# Fitting an antibody to an HMA domain

This site on an HMA domain-containing protein from Pseudomonadota posed a mixed chemical problem: cysteines and a histidine sat where a loop met a helix, and that helix carried both positive and negative charges.

Target sequence: MQLSVDDMTCQHCARAITEAVREADPAASVIVDVGAQCVTVAADVSSGVIVTTISDAGYTAVIRAG

Starting antibody Fv: VH: EVKLVESGGGLVQPGGSLKLSCAASGITFSSYLMSWVRQTPEKRLEWVAYISPSGSMQYYPDTVKGRFTISRDNAKNSLYLQMSSLRSEDTAMYYCARIERFGPGSFGFDVWGAGTTVTVSS VL: DIQMTQSPSSLSASLGGKVTITCKASQDIGKHLAWYQHKPGKGPRLLIQYANTLMPDIPSRFTGSGSGRDYSFSISNLEPEDIAIYYCLQALSDFTFGGGTQLEIK

A model of the two together, with the target as the first chain:
């Protein structure tokens, strides 16, 4: 799934989001593009869990279509 | 009152090893990114390492990668820096620092200790 | 890697005066820039974050400005307690400090 994260503005944000997702699902694949403000996640947990996890880390994630 | 206290500095020969400690009080230590930053004799400040709140992720500049290891023990409110293969250019005052996130996603070192001195000399 | 060029390396100024220090980044850092004060025997003190936002309890005579690659820091109404080394820090990718500016008051 792809997520827009408009408040991810630096590499430290990307690192924090990656850690949060991996704590929720240690087997998750996480690809972060800071310039595009986009996070791509392949995980066993639901998209709702991923959005909540990123919100708990202090970032606002919006699921992209597709 | 947030307080960070470094220890473990000293004199060591090139190629040697040293482990620094930082004791934190007055904060929920496990909630924060923590870092080591050093000041060289030339008065340059250099970021050395930082570690995620859980300790699961560690980050280093190329200058120390593979030689230094940052770690933490959240039950003891303690941060560590294991230094190996030390070189004369590692001579510095080493500071423990807390990383804080400021809106809008800006990061910085907002609390610092007073430092501990490492001297690498033959 | 992002390089930070801080100027000047040293300054001498009179009490009550004003000084300005600049930092230039090797690339656009999107205001991910902070200013620090460092006095002997203590850890550095964060003065300004996000280029121009004063930290709590920092006097308004400290100011920051800039965007893109070019940033400035000023101290007005200089006081003896302002004797220190000042550093900029970029925090867009990893962390890089400027080379520092020693401020002296004559």
């Amino acid at each position: 799934m792809q997520l827009s994260v408009d408040d991810m503005t630096c590499q430290h944000c990307a690192r924090a989001i990656t850690e949060a997702v991996r704590e929720a699902d240690p087997a998750a694949s996480v690809i972060v593009d800071v310039g595009a403000q986009c996070v791509t996640v392949a995980a066993d947990v639901s998209s709702g869990v991923i959005v909540t996890t990123i919100s708990d880390a202090g970032y606002t994630a919006v699921i992209r279509a597709g | 009152e947030v307080k960070l206290v470094e220890s473990g500095g000293g004199l060591v020969q090139p190629g040697g090893s040293l482990k620094l400690s930082c004791a934190a009080s007055g904060i929920t230590f496990s909630s924060y990114l923590m870092s080591w930053v050093r000041q060289t004799p030339e008065k340059r400040l250099e970021w050395v390492a930082y570690i995620s709140p859980s300790g699961s992720m560690q980050y280093y500049p190329d200058t120390v990668k593979g030689r230094f290891t940052i770690s933490r023990d959240n039950a003891k409110n303690s941060l560590y820096l294991q230094m190996s293969s030390l070189r004369s250019e590692d001579t510095a005052m080493y500071y423990c620092a807390r990383i804080e996130r400021f809106g809008p996603g800006s990061f910085g070192f907002d609390v610092w200790g007073a430092g501990t001195t490492v001297t690498v000399s033959s | 890697d992002i390089q930070m060029t801080q100027s000047p390396s040293s300054l001498s100024a009179s009490l009550g005066g004003k000084v300005t220090i600049t930092c230039k980044a090797s690339q656009d850092i999107g205001k991910h820039l902070a200013w620090y004060q460092h006095k002997p025997g203590k850890g550095p003190r964060l003065l300004i974050q996000y280029a121009n936002t004063l930290m709590p309890d920092i006097p308004s005579r400290f100011t920051g400005s800039g965007s893109g690659r070019d940033y400035s820091f000023s101290i007005s109404n200089l006081e003896p307690e302002d004797i220190a080394i000042y550093y900029c820090l970029q925090a867009l990718s990893d962390f890089t400090f400027g080379g520092g500016t020693q401020l002296e008051i004559k």

All structures and outcomes here were computed, and no binding was measured. Numbering is sequential along each chain, not by antibody convention.

Initially, heavy-chain CDR-H2 lay along target R15, E19 and E23, while CDR-H3 and the light-chain loops surrounded target T9 through C13. Each mutant was built on the best design so far, the baseline.

## 1. Heavy-chain S56K and Y59T

This mutant was predicted to be a far weaker binder than the baseline. Heavy-chain S56 had hydrogen-bonded to target E19, and heavy-chain Y59 had rested against target R15. Lysine might have complemented the glutamate, but no reliable pose emerged, and neither change was kept.

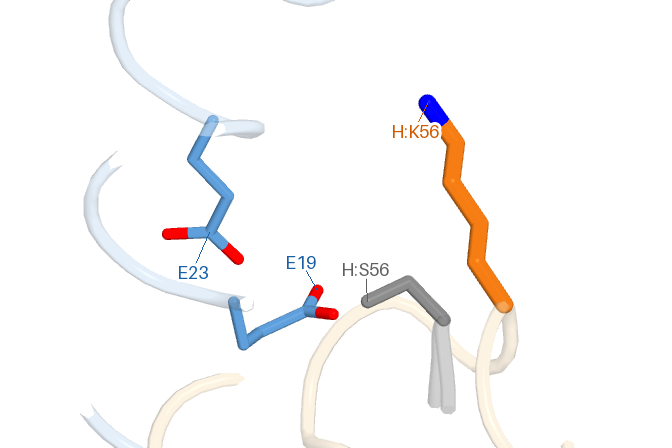
Heavy-chain S56K near target E19 and E23, with the old side chain gray, the new one orange and target residues blue. In every panel, a dashed line is a polar contact in that particular model; the discussion ignores those that don't recur across predictions.

## 2. Heavy-chain S52G and G105A

For S52G with G105A, predicted binding stayed about level, so the baseline stood. Heavy-chain G52 lost serine's hydrogen bond to target E19, A105 only grazed target T9, and neighboring P104 gained contact with target D7. That hydrogen bond may have been dispensable, or its loss offset.

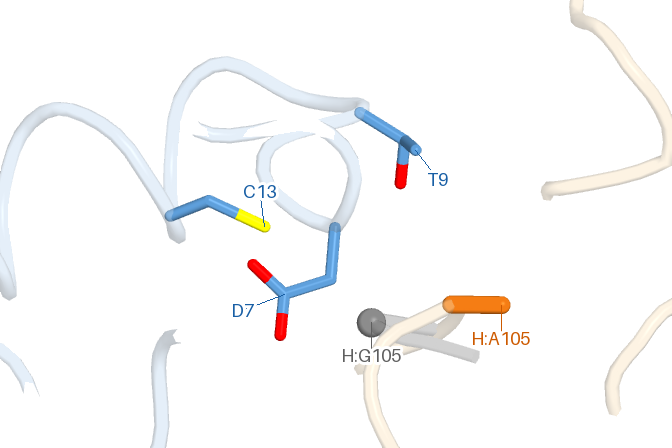
Heavy-chain G105A with target D7, T9 and C13.

## 3. Heavy-chain S52H and F107E

All told, this mutant was predicted to bind far more weakly. Heavy-chain F107 had covered target C10, H12 and C13, where burying a carboxylate would probably be costly. Histidine also replaced the serine bonded to target E19, and no dependable pose separated the effects.

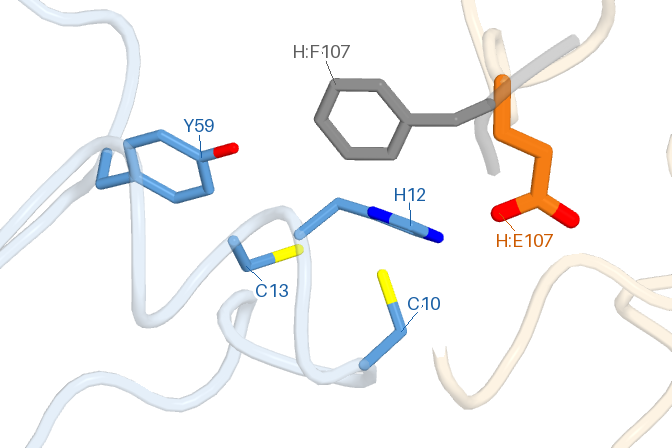
Heavy-chain F107E, overlaid on the earlier pose, with target C10, H12 and C13.

## 4. Heavy-chain M57Q and light-chain F95S

This pair made a much weaker predicted binder than the baseline. Heavy-chain M57 had leaned on target E19, and light-chain F95 on target H12. The new arrangement was uncertain, but serine could hardly have replaced an aromatic ring's surface.

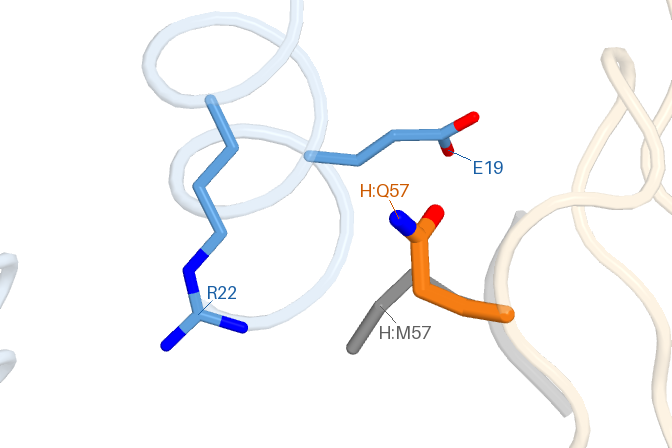
Heavy-chain M57Q, overlaid on the earlier pose, with target E19 and R22.

## 5. Light-chain H32Y and D94K

With H32Y and D94K, predicted binding went sharply downward. Light-chain H32 had hydrogen-bonded to the target T9 backbone, and D94 had formed a salt bridge with target R15. Charge reversal plausibly introduced repulsion, though no trustworthy pose confirmed it.

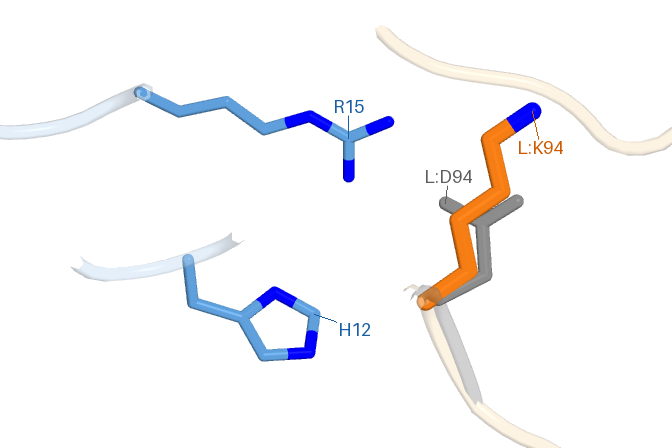
Light-chain D94K, overlaid on the earlier pose, with target H12 and R15.

## 6. Heavy-chain S56H and light-chain A91S

Overall, this mutant was predicted to bind more strongly, and it became the baseline. Heavy-chain H56 traded serine's hydrogen bond to target E19 for glancing contact with E19 and E23. Light-chain S91 kept alanine's backbone hydrogen bond to target H12. These contacts did not explain the gain.

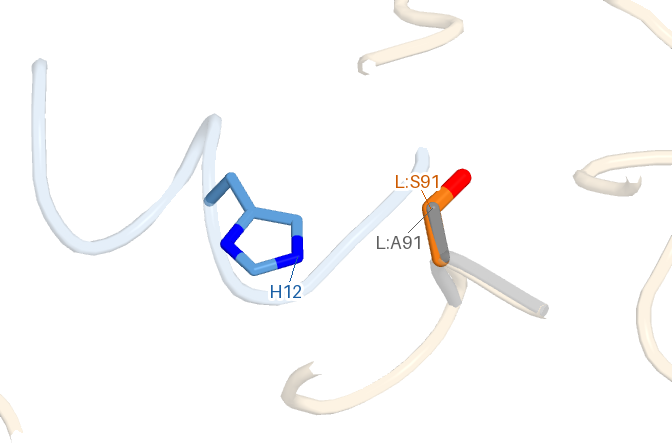
Light-chain A91S beside target H12.

## 7. Heavy-chain M57D and light-chain F95Y

This mutant was a weaker predicted binder than the new baseline. Heavy-chain D57 replaced methionine's packing with a negative charge near target E19, while light-chain Y95 still met target H12. Repulsion or the added hydroxyl may have outweighed new contacts with target D7 and T9.

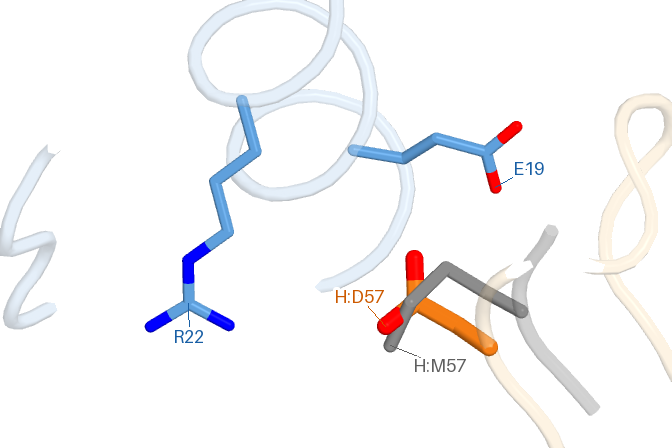
Heavy-chain M57D with target E19 and R22.

## 8. Heavy-chain G105S and F107V

For G105S with F107V, modelled binding fell steeply. Heavy-chain G105 had skimmed target T9, C10 and C13, beside the patch under heavy-chain F107. Serine may have crowded the loop while valine left a gap, but the complex could not be placed reliably.

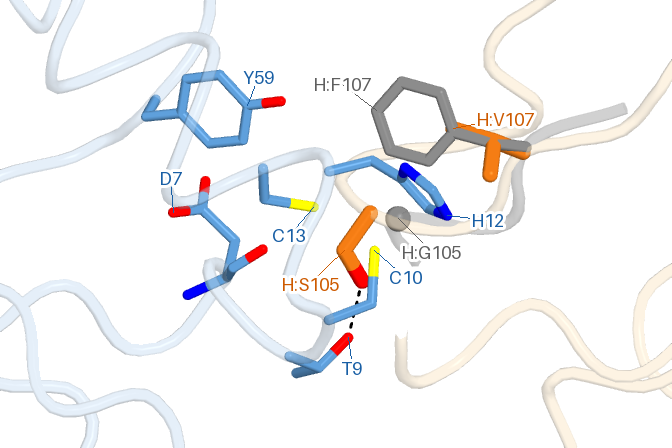
Heavy-chain G105S and F107V with target T9, C10, H12 and C13.

## 9. Heavy-chain F107V and light-chain F95Y

Taken together, these changes were predicted to weaken binding greatly. Both phenylalanines had contacted target H12, and their replacement left no convincing pose. This second loss involving heavy-chain V107 suggested that hydrophobicity without a broad ring was insufficient.

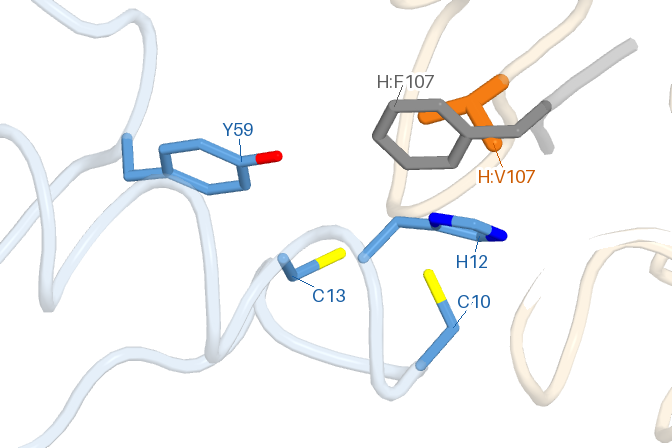
Heavy-chain F107V with target C10, H12, C13 and Y59.

## 10. Light-chain H32Y and F95I

This mutant was expected to be a far weaker binder than the baseline. Light-chain H32 had held target T9, and light-chain F95 had flanked target H12. With the geometry unresolved, either tyrosine's bulk or isoleucine's branched shape could have been responsible.

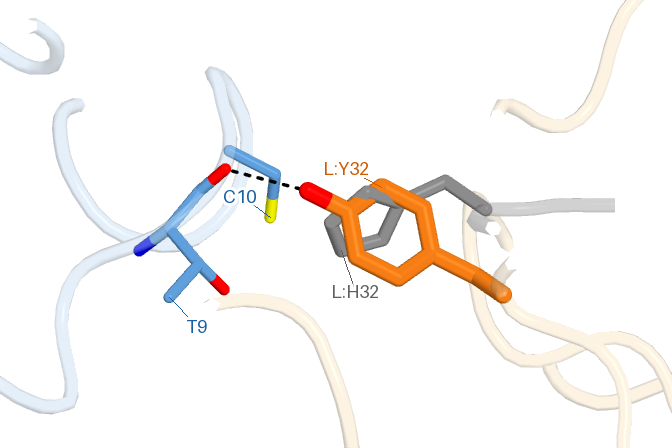
Light-chain H32Y with target T9 and C10.

## 11. Heavy-chain S54Y and F107Y

With S54Y and F107Y, predicted binding moved downward. Heavy-chain Y54 lost serine's hydrogen bonds to target E19 and E23. Heavy-chain Y107 preserved the ring's packing and hydrogen-bonded to target Y59, while heavy-chain H56 gained a bond to target E23. Position 54 looked the likelier cause, although it was not isolated.

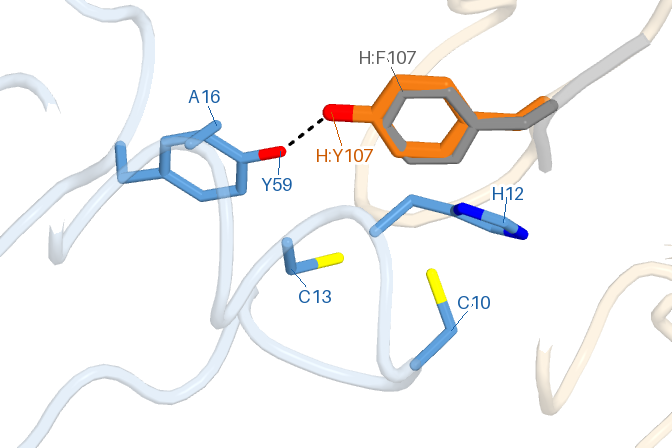
Heavy-chain F107Y with target C10, H12, C13 and Y59.

## 12. Heavy-chain S52Q and light-chain D94L

All told, this mutant was computed to bind much more weakly, with no settled pose. Light-chain D94 had bonded through its backbone to target Q11 and H12 and paired with target R15. Leucine could not supply that salt bridge, and glutamine may have crowded target E19.

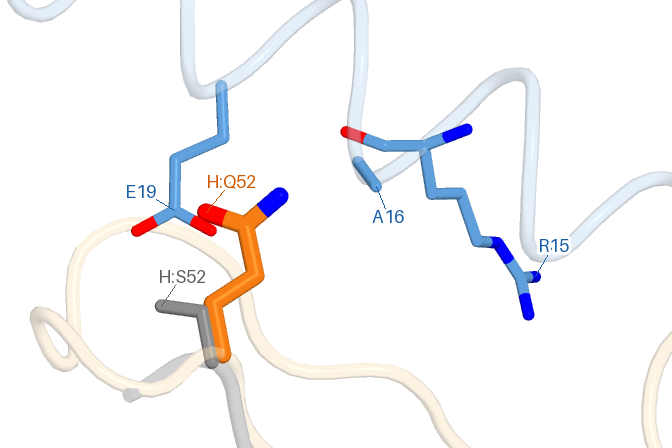
Heavy-chain S52Q, overlaid on the earlier pose, with target R15, A16 and E19.

## 13. Heavy-chain R101V and light-chain L92I

This pair gave a far weaker predicted binder than the baseline. Heavy-chain R101 had hydrogen-bonded to the target G58 backbone and lain against target Y59. Light-chain L92 had touched target C10 and shared a backbone hydrogen bond with target Q11. Lost reach or added beta-branching might have mattered, but the placement was uncertain.

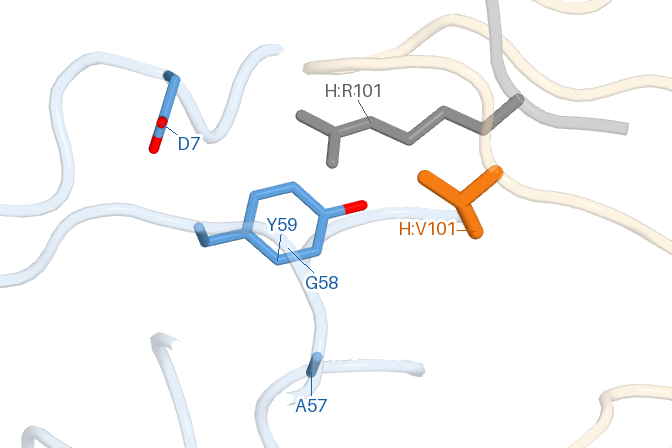
Heavy-chain R101V with target D7, G58 and Y59.

## 14. Heavy-chain S54N and M57D

For S54N with M57D, predicted binding moved upward, and both changes joined the baseline. Heavy-chain N54 kept the hydrogen bond to target E23, and heavy-chain H56 gained one. Target E19 lost its bonds to heavy-chain positions 52 and 54 but gained packing and a hydrogen bond from heavy-chain Y59. This rearrangement perhaps compensated for placing heavy-chain D57 near both glutamates, so mutant 7 had not ruled out aspartate there.

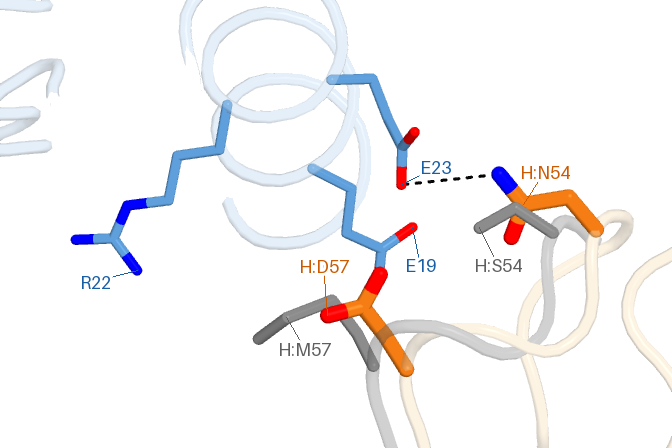
Heavy-chain S54N and M57D with target E19, R22 and E23.

## 15. Heavy-chain N54R and light-chain F95L

On balance, this mutant was predicted to bind far more weakly. Despite its complementary charge, heavy-chain R54 only brushed target E23, which lost its hydrogen bonds to heavy-chain positions 54 and 56. Light-chain L95 still contacted target H12. The disrupted network, the missing ring or both could have explained the drop.

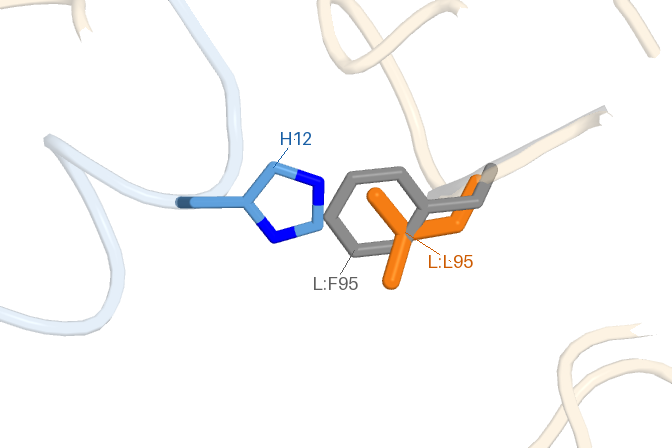
Light-chain F95L beside target H12.

## 16. Heavy-chain S52Y and light-chain L92S

This mutant was modelled as a much weaker binder than the baseline. Heavy-chain S52 had only grazed target E19, yet tyrosine may not have fitted there. Light-chain S92 probably sacrificed leucine's packing against target C10, though no reliable structure showed this.

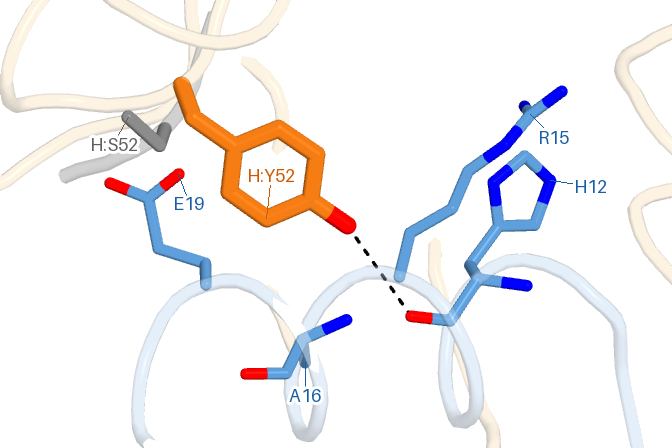
Heavy-chain S52Y, overlaid on the earlier pose, with target H12, R15 and E19.

## What the predictions favored

The best design was mutant 14, carrying heavy-chain S54N, S56H and M57D with light-chain A91S. It was predicted to bind far better than the start.

Final sequence: VH: EVKLVESGGGLVQPGGSLKLSCAASGITFSSYLMSWVRQTPEKRLEWVAYISPNGHDQYYPDTVKGRFTISRDNAKNSLYLQMSSLRSEDTAMYYCARIERFGPGSFGFDVWGAGTTVTVSS VL: DIQMTQSPSSLSASLGGKVTITCKASQDIGKHLAWYQHKPGKGPRLLIQYANTLMPDIPSRFTGSGSGRDYSFSISNLEPEDIAIYYCLQSLSDFTFGGGTQLEIK

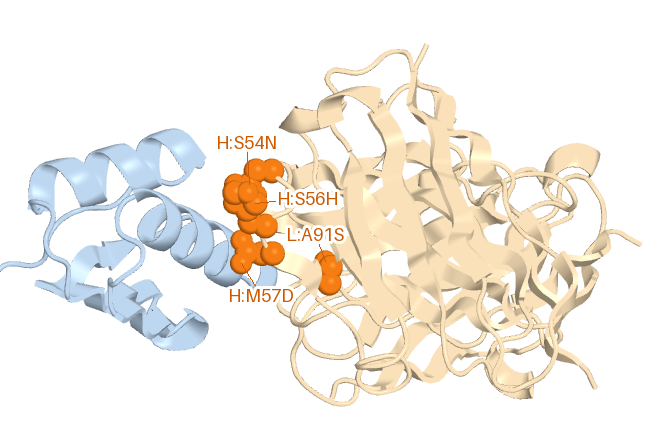
The final complex, with the target pale blue, the binder pale orange and side chains differing from the start as orange spheres.

The predictions favored aromatic rings around target H12 and the cysteines, supplied by heavy-chain F107, light-chain F95 and the never-varied heavy-chain Y50, with light-chain L92 against target C10. They also favored keeping acidic light-chain D94 opposite target R15, light-chain H32 at target T9, and long, basic heavy-chain R101, which finally reached target D7 as well as G58 and Y59.

Along target E19 and E23, the preferred partners were hydrogen-bonding side chains: heavy-chain N54, H56 and Y59. Simple charge matching was a poor guide there, since lysine and arginine appeared in losing mutants while aspartate appeared in the best.

Because changes came in pairs, these preferences remained inferences. The predictions argued against removing the central rings, losing the acid facing target R15, or putting bulky residues at heavy-chain positions 52 and 54.